A tryptophan in one of the target's loops is the landmark of this site, which also takes in acidic loops, short strands and the faces of helices. The target is a bacterial nucleotidyltransferase domain-containing protein, and the binder is a helical miniprotein of 80 residues.

Target sequence: MAPVDISKVKSFLAEKEKKRERQLKERLKKAHADFLSIVRMIIDKYNPRKIYQWGSLIHSEHFSELSDIDIALEGISSVEQLFQLYGDAMKMTDFPLDIVEIEKLEPEFRKIIIEHGKLIYEREDKNIGSD

Starting binder: DLEEELERLFRIAEESGSERAIERLLAFYLRLMRKEFVEPIRKAGDLSPEELFEPFRRYKAKQRRFSRRFRRLFKLLERR

Backbone model:
Amino acid sequence: MAPVDISKVKSFLAEKEKKRERQLKERLKKAHADFLSIVRMIIDKYNPRKIYQWGSLIHSEHFSELSDIDIALEGISSVEQLFQLYGDAMKMTDFPLDIVEIEKLEPEFRKIIIEHGKLIYEREDKNIGSD
Amino acid sequence: DLEEELERLFRIAEESGSERAIERLLAFYLRLMRKEFVEPIRKAGDLSPEELFEPFRRYKAKQRRFSRRFRRLFKLLERR
Repeated sequence: MAPVDISKVKSFLAEKEKKRERQLKERLKKAHADFLSIVRMIIDKYNPRKIYQWGSLIHSEHFSELSDIDIALEGISSVEQLFQLYGDAMKMTDFPLDIVEIEKLEPEFRKIIIEHGKLIYEREDKNIGSD
Repeated sequence: DLEEELERLFRIAEESGSERAIERLLAFYLRLMRKEFVEPIRKAGDLSPEELFEPFRRYKAKQRRFSRRFRRLFKLLERR
């Protein structure tokens, strides 16, 4: 008599879950790499005043499945520039991309990004001394 | 209905492949999505990070749905 080995079924499911976790981590690594490349392109080509990463509004537990690239910009002055910037960024990633202009946000949204987002770049202003 | 208007603008951009139509679509989309996220917050006043979670999830679900369509539209521009 050779019944189904429950131990082997549990081991198979555990292996499958480990594989899923590795694939998710690799997806997140790739999304972060794309994010960094896009940020560098924006700085070099569009010279913004500030860049925020804002998808981090949700706790890391809730974030473990997110691979979206969520960027907020300060100092991009025109719809034409934003349109071109979106086009450039879309070429650099297959992940969902969301780019917003801080100056054009409703005050409530802007407050959330500034207070709960992560400032990742600020252009140096020669009028800003050693405060 | 703002979502019906967004769908109409998507169809126009997809059918024409026009750079101007896609630019107008993007501008309208960003305005709509900002409003969708803010409206629950404005009605409820200050929200804690925990209370922001569901408005944010709802916003992201809708944004992800349209992001794929935007990518296809921008690829059409690359061919031109």

All structures and effects on binding described here are computational estimates, with no experimental test behind them. The starting binder lays its second and third helices across the site, reaching from target F83 and M90, past W54 and the acidic D68 and D98, to F109 and I112. Each trial changes the parent, meaning the best design so far, and is compared with it.

## Trial 1: R64K

R64K, in the binder's third helix, is predicted to be strongly deleterious. In the parent, R64 lies against target L66 and P96 and forms a salt bridge with D68. The lysine variant cannot be placed reliably on the target, so its contacts are unknown. Since the charge is preserved, the reach and flat guanidinium group of arginine may be what matters. R64 stays.

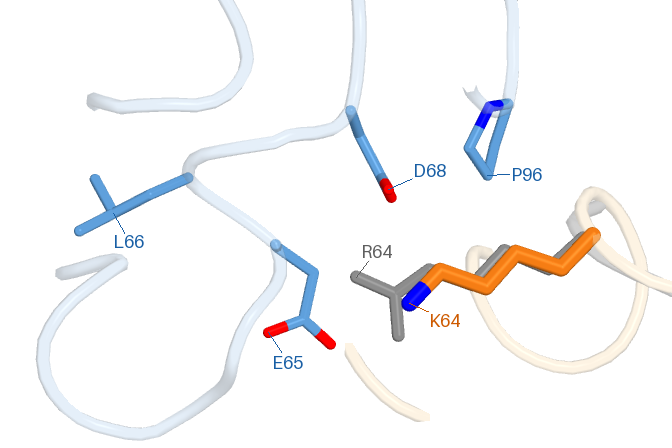
R64K beside target E65, L66, D68 and P96, with the old side chain gray, the new one orange and target residues blue. Dashes in these pictures mark polar contacts in a single prediction; a bond that most other predictions lack is treated as absent in the text.

## Trial 2: L30Q

L30Q, in the second helix, is expected to hurt badly. The leucine only grazes target L82, Y86 and I99, yet the glutamine variant has no dependable binding arrangement. Such light contacts hardly explain the result, though an amide may be costly in these greasy surroundings. The change is dropped.

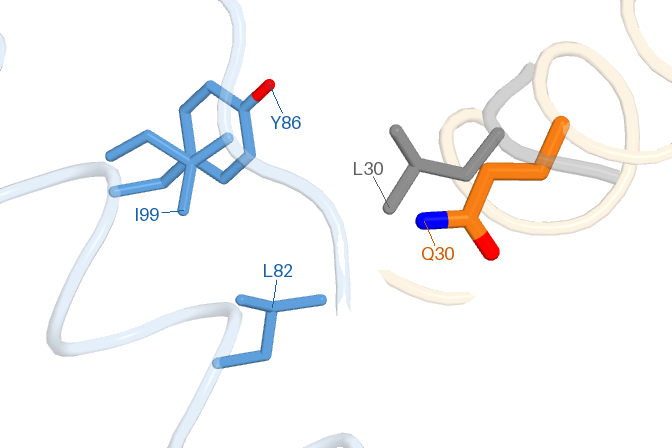
L30Q laid onto the parent's pose, near target L82, Y86 and I99.

## Trial 3: Y59M

With Y59M in the third helix, the modelled interface deteriorates. The binder's tyrosine rests against target W54 and D98 and hydrogen-bonds to the aspartate, whereas methionine keeps only W54. Binder Q63 picks up a hydrogen bond to D98 but gives up its bond to the target L97 backbone. A ring with a hydroxyl appears to suit this mixed aromatic and acidic spot, and the tyrosine is kept.

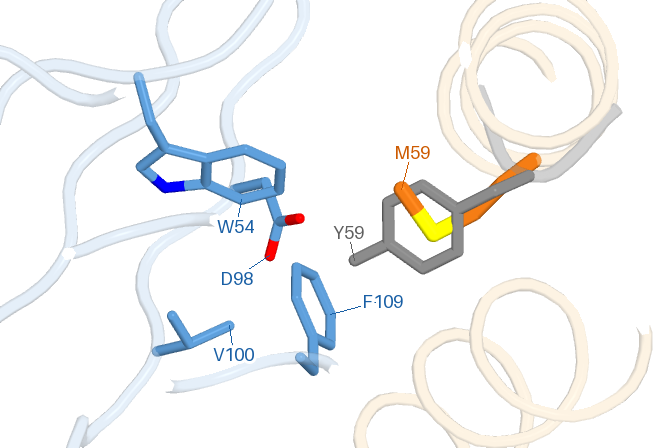
Y59M with target W54, D98, V100 and F109.

## Trial 4: F37W

The predicted effect of F37W, in the second helix, is negative. Phenylalanine touches both target F109 and I112, while tryptophan reaches only F109. Nearby, binder V38 and R42 lose their hold on target E108. The larger ring probably fits this hydrophobic patch less well, and the parent is unchanged.

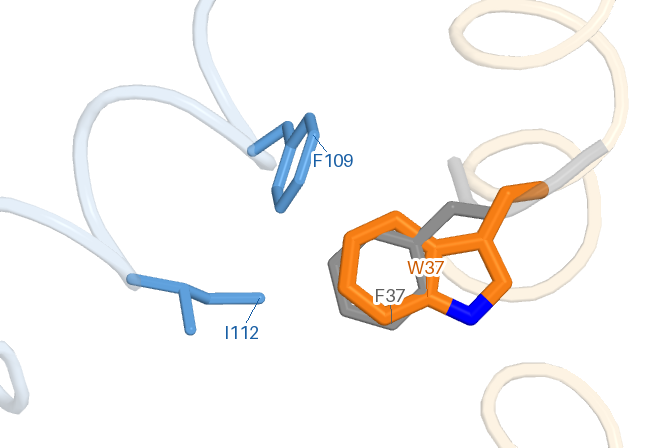
F37W next to target F109 and I112.

## Trial 5: Y59H, Q63N, R71A and F74V

Together, Y59H, Q63N, R71A and F74V are predicted to be highly deleterious. All shorten side chains along the third helix. In the parent, Y59 meets target W54 and D98, Q63 hydrogen-bonds to the backbone of L97, R71 does so at T93 and F95, and F74 covers F83, G87 and M90. The variant's placement is too uncertain to show what survives, and blame cannot be assigned to one change. None is kept.

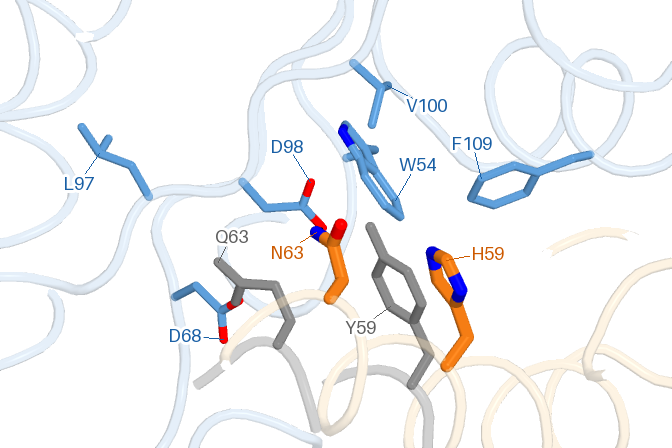
Q63N and Y59H among target W54, D68, L97, D98, V100 and F109.

## Trial 6: Y29R

Y29R, in the second helix, is predicted to be beneficial. The tyrosine has no consistent partner, but arginine hydrogen-bonds to the backbone of target I99. Binder M33 also comes against target L105 and F109, while binder E19, E23 and L26 slip off target F83. A long hydrogen-bond donor that reaches the strand plausibly outweighs those losses. This variant becomes the parent.

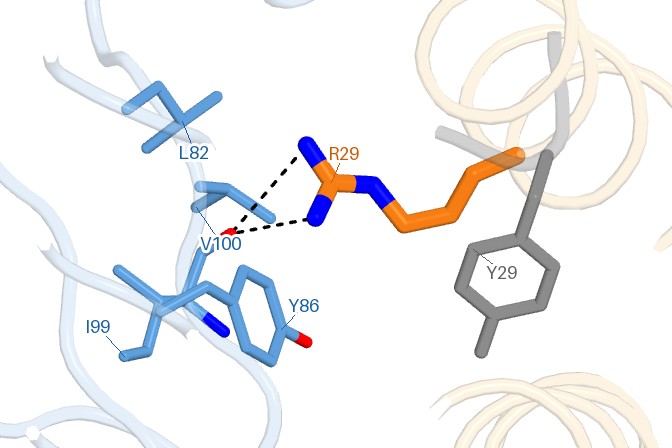
Y29R near target L82, Y86, I99 and V100.

## Trial 7: L26D, F37N, F74L and E78D

The combination of L26D, F37N, F74L and E78D is expected to hurt. Binder position 26 trades target L82 for V79 and F83, and its new carboxylate pairs with K104 but sits near the like-charged E101. Binder N37 abandons target F109 and I112, and binder L74 retains target G87 and M90 without F83. The salt bridge from position 78 to target K91 survives. Lost hydrophobic cover is a likely cause, although no change is isolated, and the set is discarded.

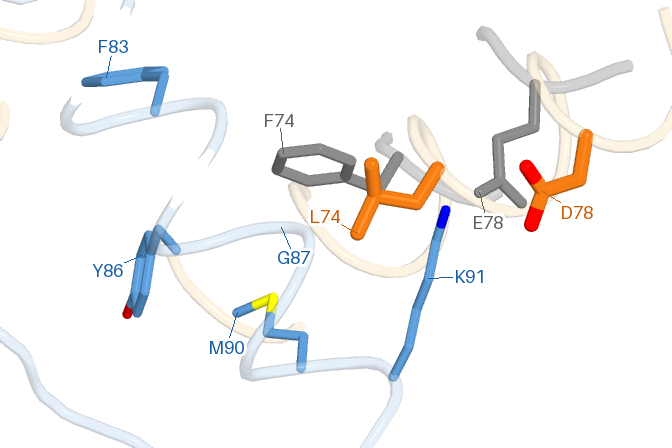
F74L and E78D with target F83, Y86, G87, M90 and K91.

## Trial 8: F37W, R42K, S67L and F74Q

When F37W, R42K, S67L and F74Q are made together, the predicted effect is negative. Binder W37 touches target W54 and F109 but again misses I112, and K42 keeps the salt bridge to target E108 while losing E106. Binder L67 exchanges a backbone hydrogen bond to target L97 for contact with Y86, P96 and L97. Binder Q74 hydrogen-bonds to the target F83 backbone but leaves G87 and M90. F37W is unfavorable alone, so the other changes cannot be judged here. The parent stands.

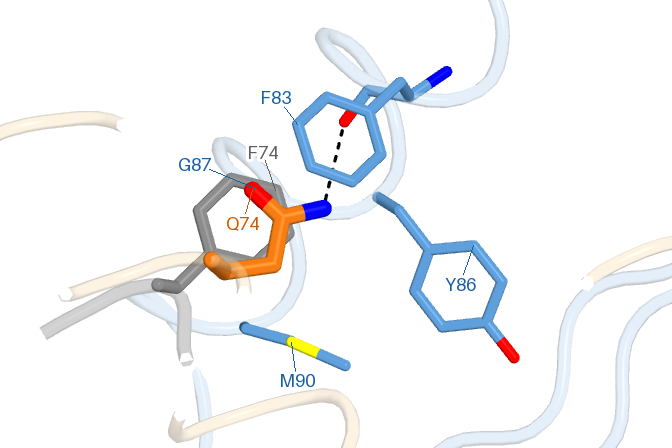
F74Q beside target F83, Y86, G87 and M90.

## Trial 9: E23Q

E23Q, in the second helix, is predicted to be neutral. Both side chains lean on target V79, which suggests that the charge matters little to this contact. The parent retains glutamate.

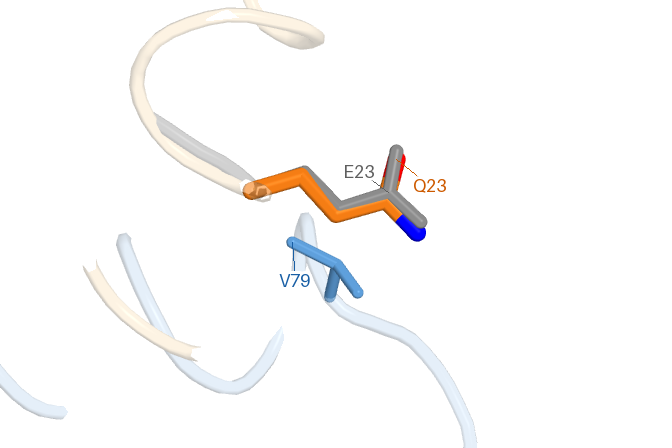
E23Q next to target V79.

## Trial 10: R34S

R34S, also in the second helix, is expected to help. Arginine forms a salt bridge with target E106, and serine replaces it with a hydrogen bond to the same residue. Binder I41 gains target E108 and binder Y59 regains W54, while binder M33 loses target L105. A small side chain may let the helix settle more comfortably, even at the price of a charge pair. R34S is carried forward.

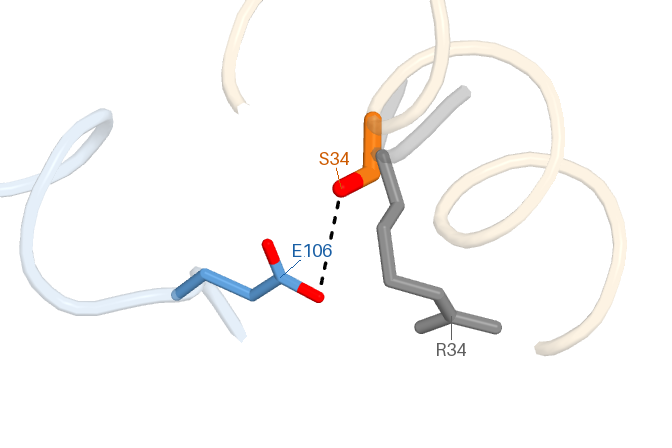
R34S next to target E106.

## Trial 11: L30Q

Tried on the current parent, L30Q makes the modelled interface deteriorate. Leucine now brushes target V100, K104 and L105, and glutamine only the last two. Binder R29 gains a salt bridge to target D98, but binder R64 loses target L66. The penalty is milder than in trial 2, and again hints that this lightly touching position prefers a nonpolar side chain. L30 remains.

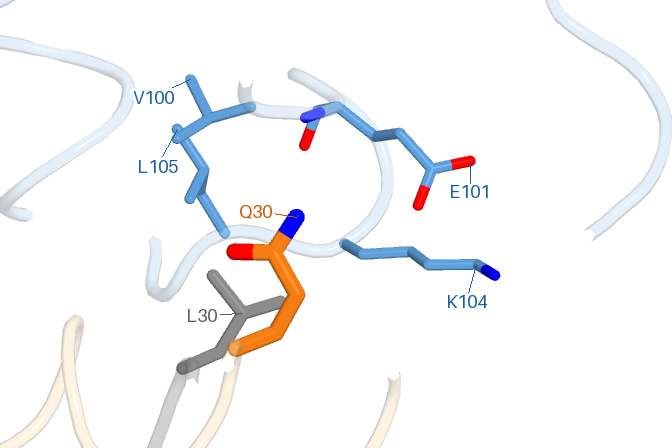
L30Q among target V100, E101, K104 and L105.

## Trial 12: V38N, R42Y, R57Y and R64I

A strongly negative effect is predicted for V38N, R42Y, R57Y and R64I combined. The new residues at 38 and 42 both disengage from target E106 and E108, and binder Y57 skims target H62 where arginine lay against F63. Binder I64 holds target L66 but loses P96 and the salt bridge to D68. Removing arginines from two acidic patches is a plausible cause, though the individual costs are unknown. All four changes are dropped.

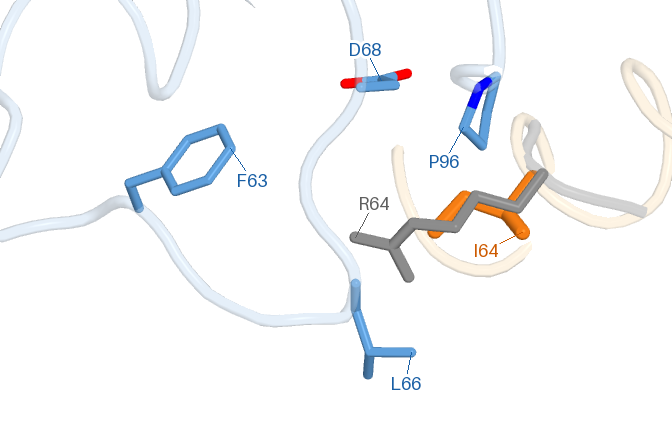
R64I with target F63, L66, D68 and P96.

## Trial 13: E19Q, F56I, S67H and F70L

With E19Q, F56I, S67H and F70L, the modelled interface improves. Position 19 sheds a negative charge beside target E80 and moves onto F83. Binder H67 gives up serine's backbone hydrogen bond to lie against target M90, P96 and L97. Binder L70 keeps target Y86 and M90 but releases F83, which binder E23 regains. Binder I56 loses all of the phenylalanine's contacts, with target W54, G55, I58 and F63.

Reduced repulsion and a closer fit of the second helix, where L26 gains target Y86 and L30 presses on L105, may outweigh that loss. Credit belongs to the group, and all four changes enter the parent.

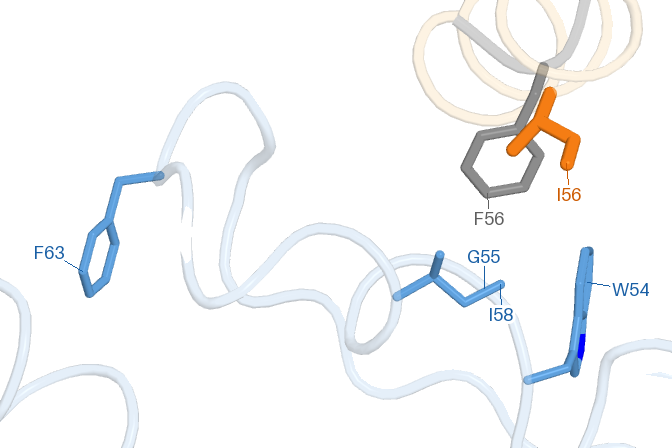
F56I near target W54, G55, I58 and F63.

## Trial 14: F53A

F53A, in the third helix, is expected to make little difference. The phenylalanine touches target H59, alanine has no lasting partner, and binder R64 loses some contact with target D68. The ring appears dispensable in this parent, but the change offers no gain and is not adopted.

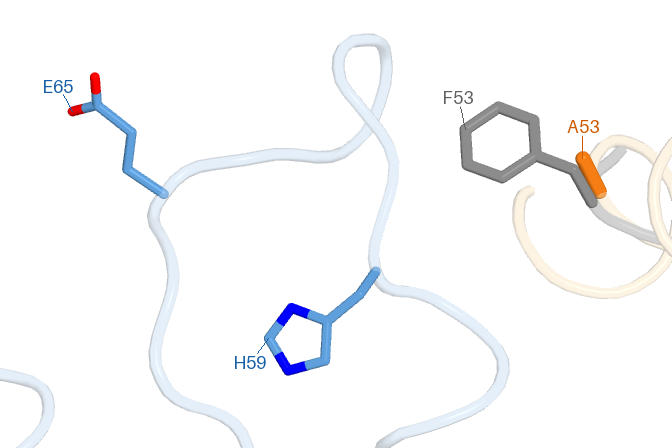
F53A near target H59 and E65.

## Trial 15: L30F

L30F is predicted to be deleterious. Leucine now sits firmly against target V100, K104 and L105, whereas phenylalanine misses V100. Further along the helix, binder S34 loses target L105 and its bond to the E106 backbone, though it still hydrogen-bonds to that residue, and binder K35 loses target E106. Taken with the glutamine results, this suggests that shape matters here as well as hydrophobicity. Leucine is kept.

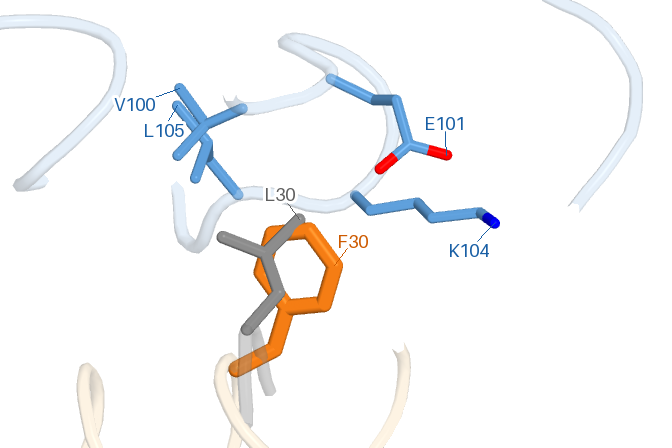
L30F among target V100, E101, K104 and L105.

## Trial 16: H67T

The predicted effect of H67T is neutral. Threonine gives up histidine's contacts with target M90 and P96 and hydrogen-bonds to the L97 backbone, as the original serine did. Binder R71 recovers a hydrogen bond to the target F95 backbone. The two arrangements seem about equivalent, so histidine is unlikely to explain the gain in trial 13 alone. It stays in the parent.

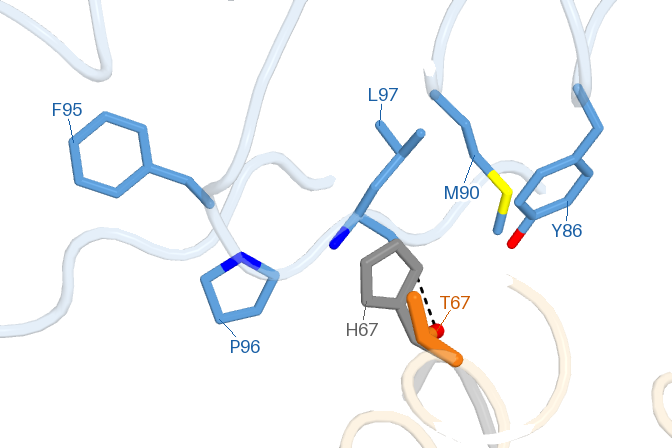
H67T with target Y86, M90, F95, P96 and L97.

## Trial 17: S34G

S34G is expected neither to help nor to hurt. Serine touches target L105 and hydrogen-bonds to the E106 backbone, while glycine makes only faint contact with E106 and F109. Binder D46 gains a salt bridge to target K111. This suggests that trial 10 owes more to removing arginine than to serine's hydrogen bond. Serine is retained.

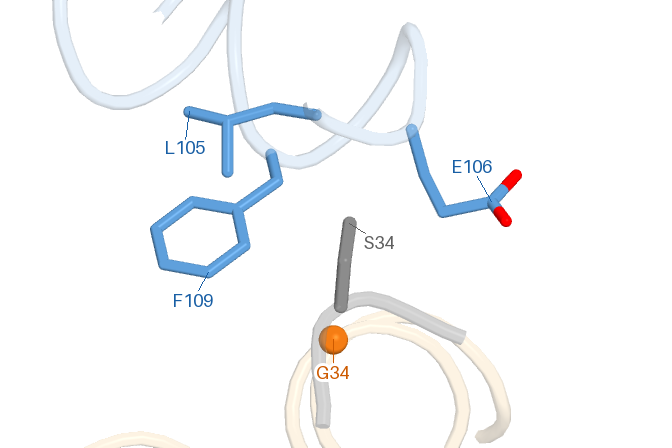
S34G beside target L105, E106 and F109.

## The resulting design

The best design is the one from trial 13, carrying E19Q, Y29R, R34S, F56I, S67H and F70L. Its interface is modelled with confidence, and it is predicted to bind much better than the starting design.

Final binder: DLEEELERLFRIAEESGSQRAIERLLAFRLRLMSKEFVEPIRKAGDLSPEELFEPIRRYKAKQRRFHRRLRRLFKLLERR

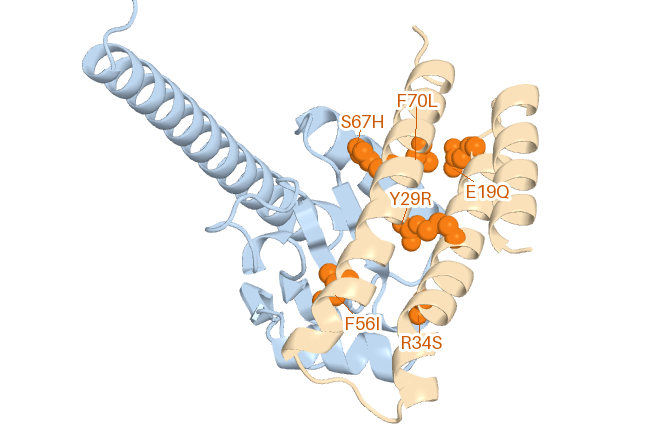
The final complex, with the target pale blue, the binder pale orange and side chains that differ from the start as orange spheres.

## What the target wants

The predictions favor hydrophobic side chains of fitting size: leucine at binder position 30 against target V100, K104 and L105, and phenylalanine at 37 across target F109 and I112. Binder L26, L70 and F74 cover the target helix bearing F83, Y86 and M90, although none is tested alone.

Among polar contacts, the predictions favor arginine at binder position 64 for target D68, arginine at 29 for the I99 backbone, and tyrosine at 59 between W54 and D98. Binder R42, paired with target E106 and E108, and the backbone hydrogen bonds of binder Q63 and R71 look worth keeping, on evidence from grouped changes only. Position 34 does best with a small residue, while 23, 53 and 67 show some freedom.

The changes to avoid, by these predictions, are glutamine or phenylalanine at 30, tryptophan at 37, methionine at 59, a return to arginine at 34, and the seemingly conservative lysine at 64.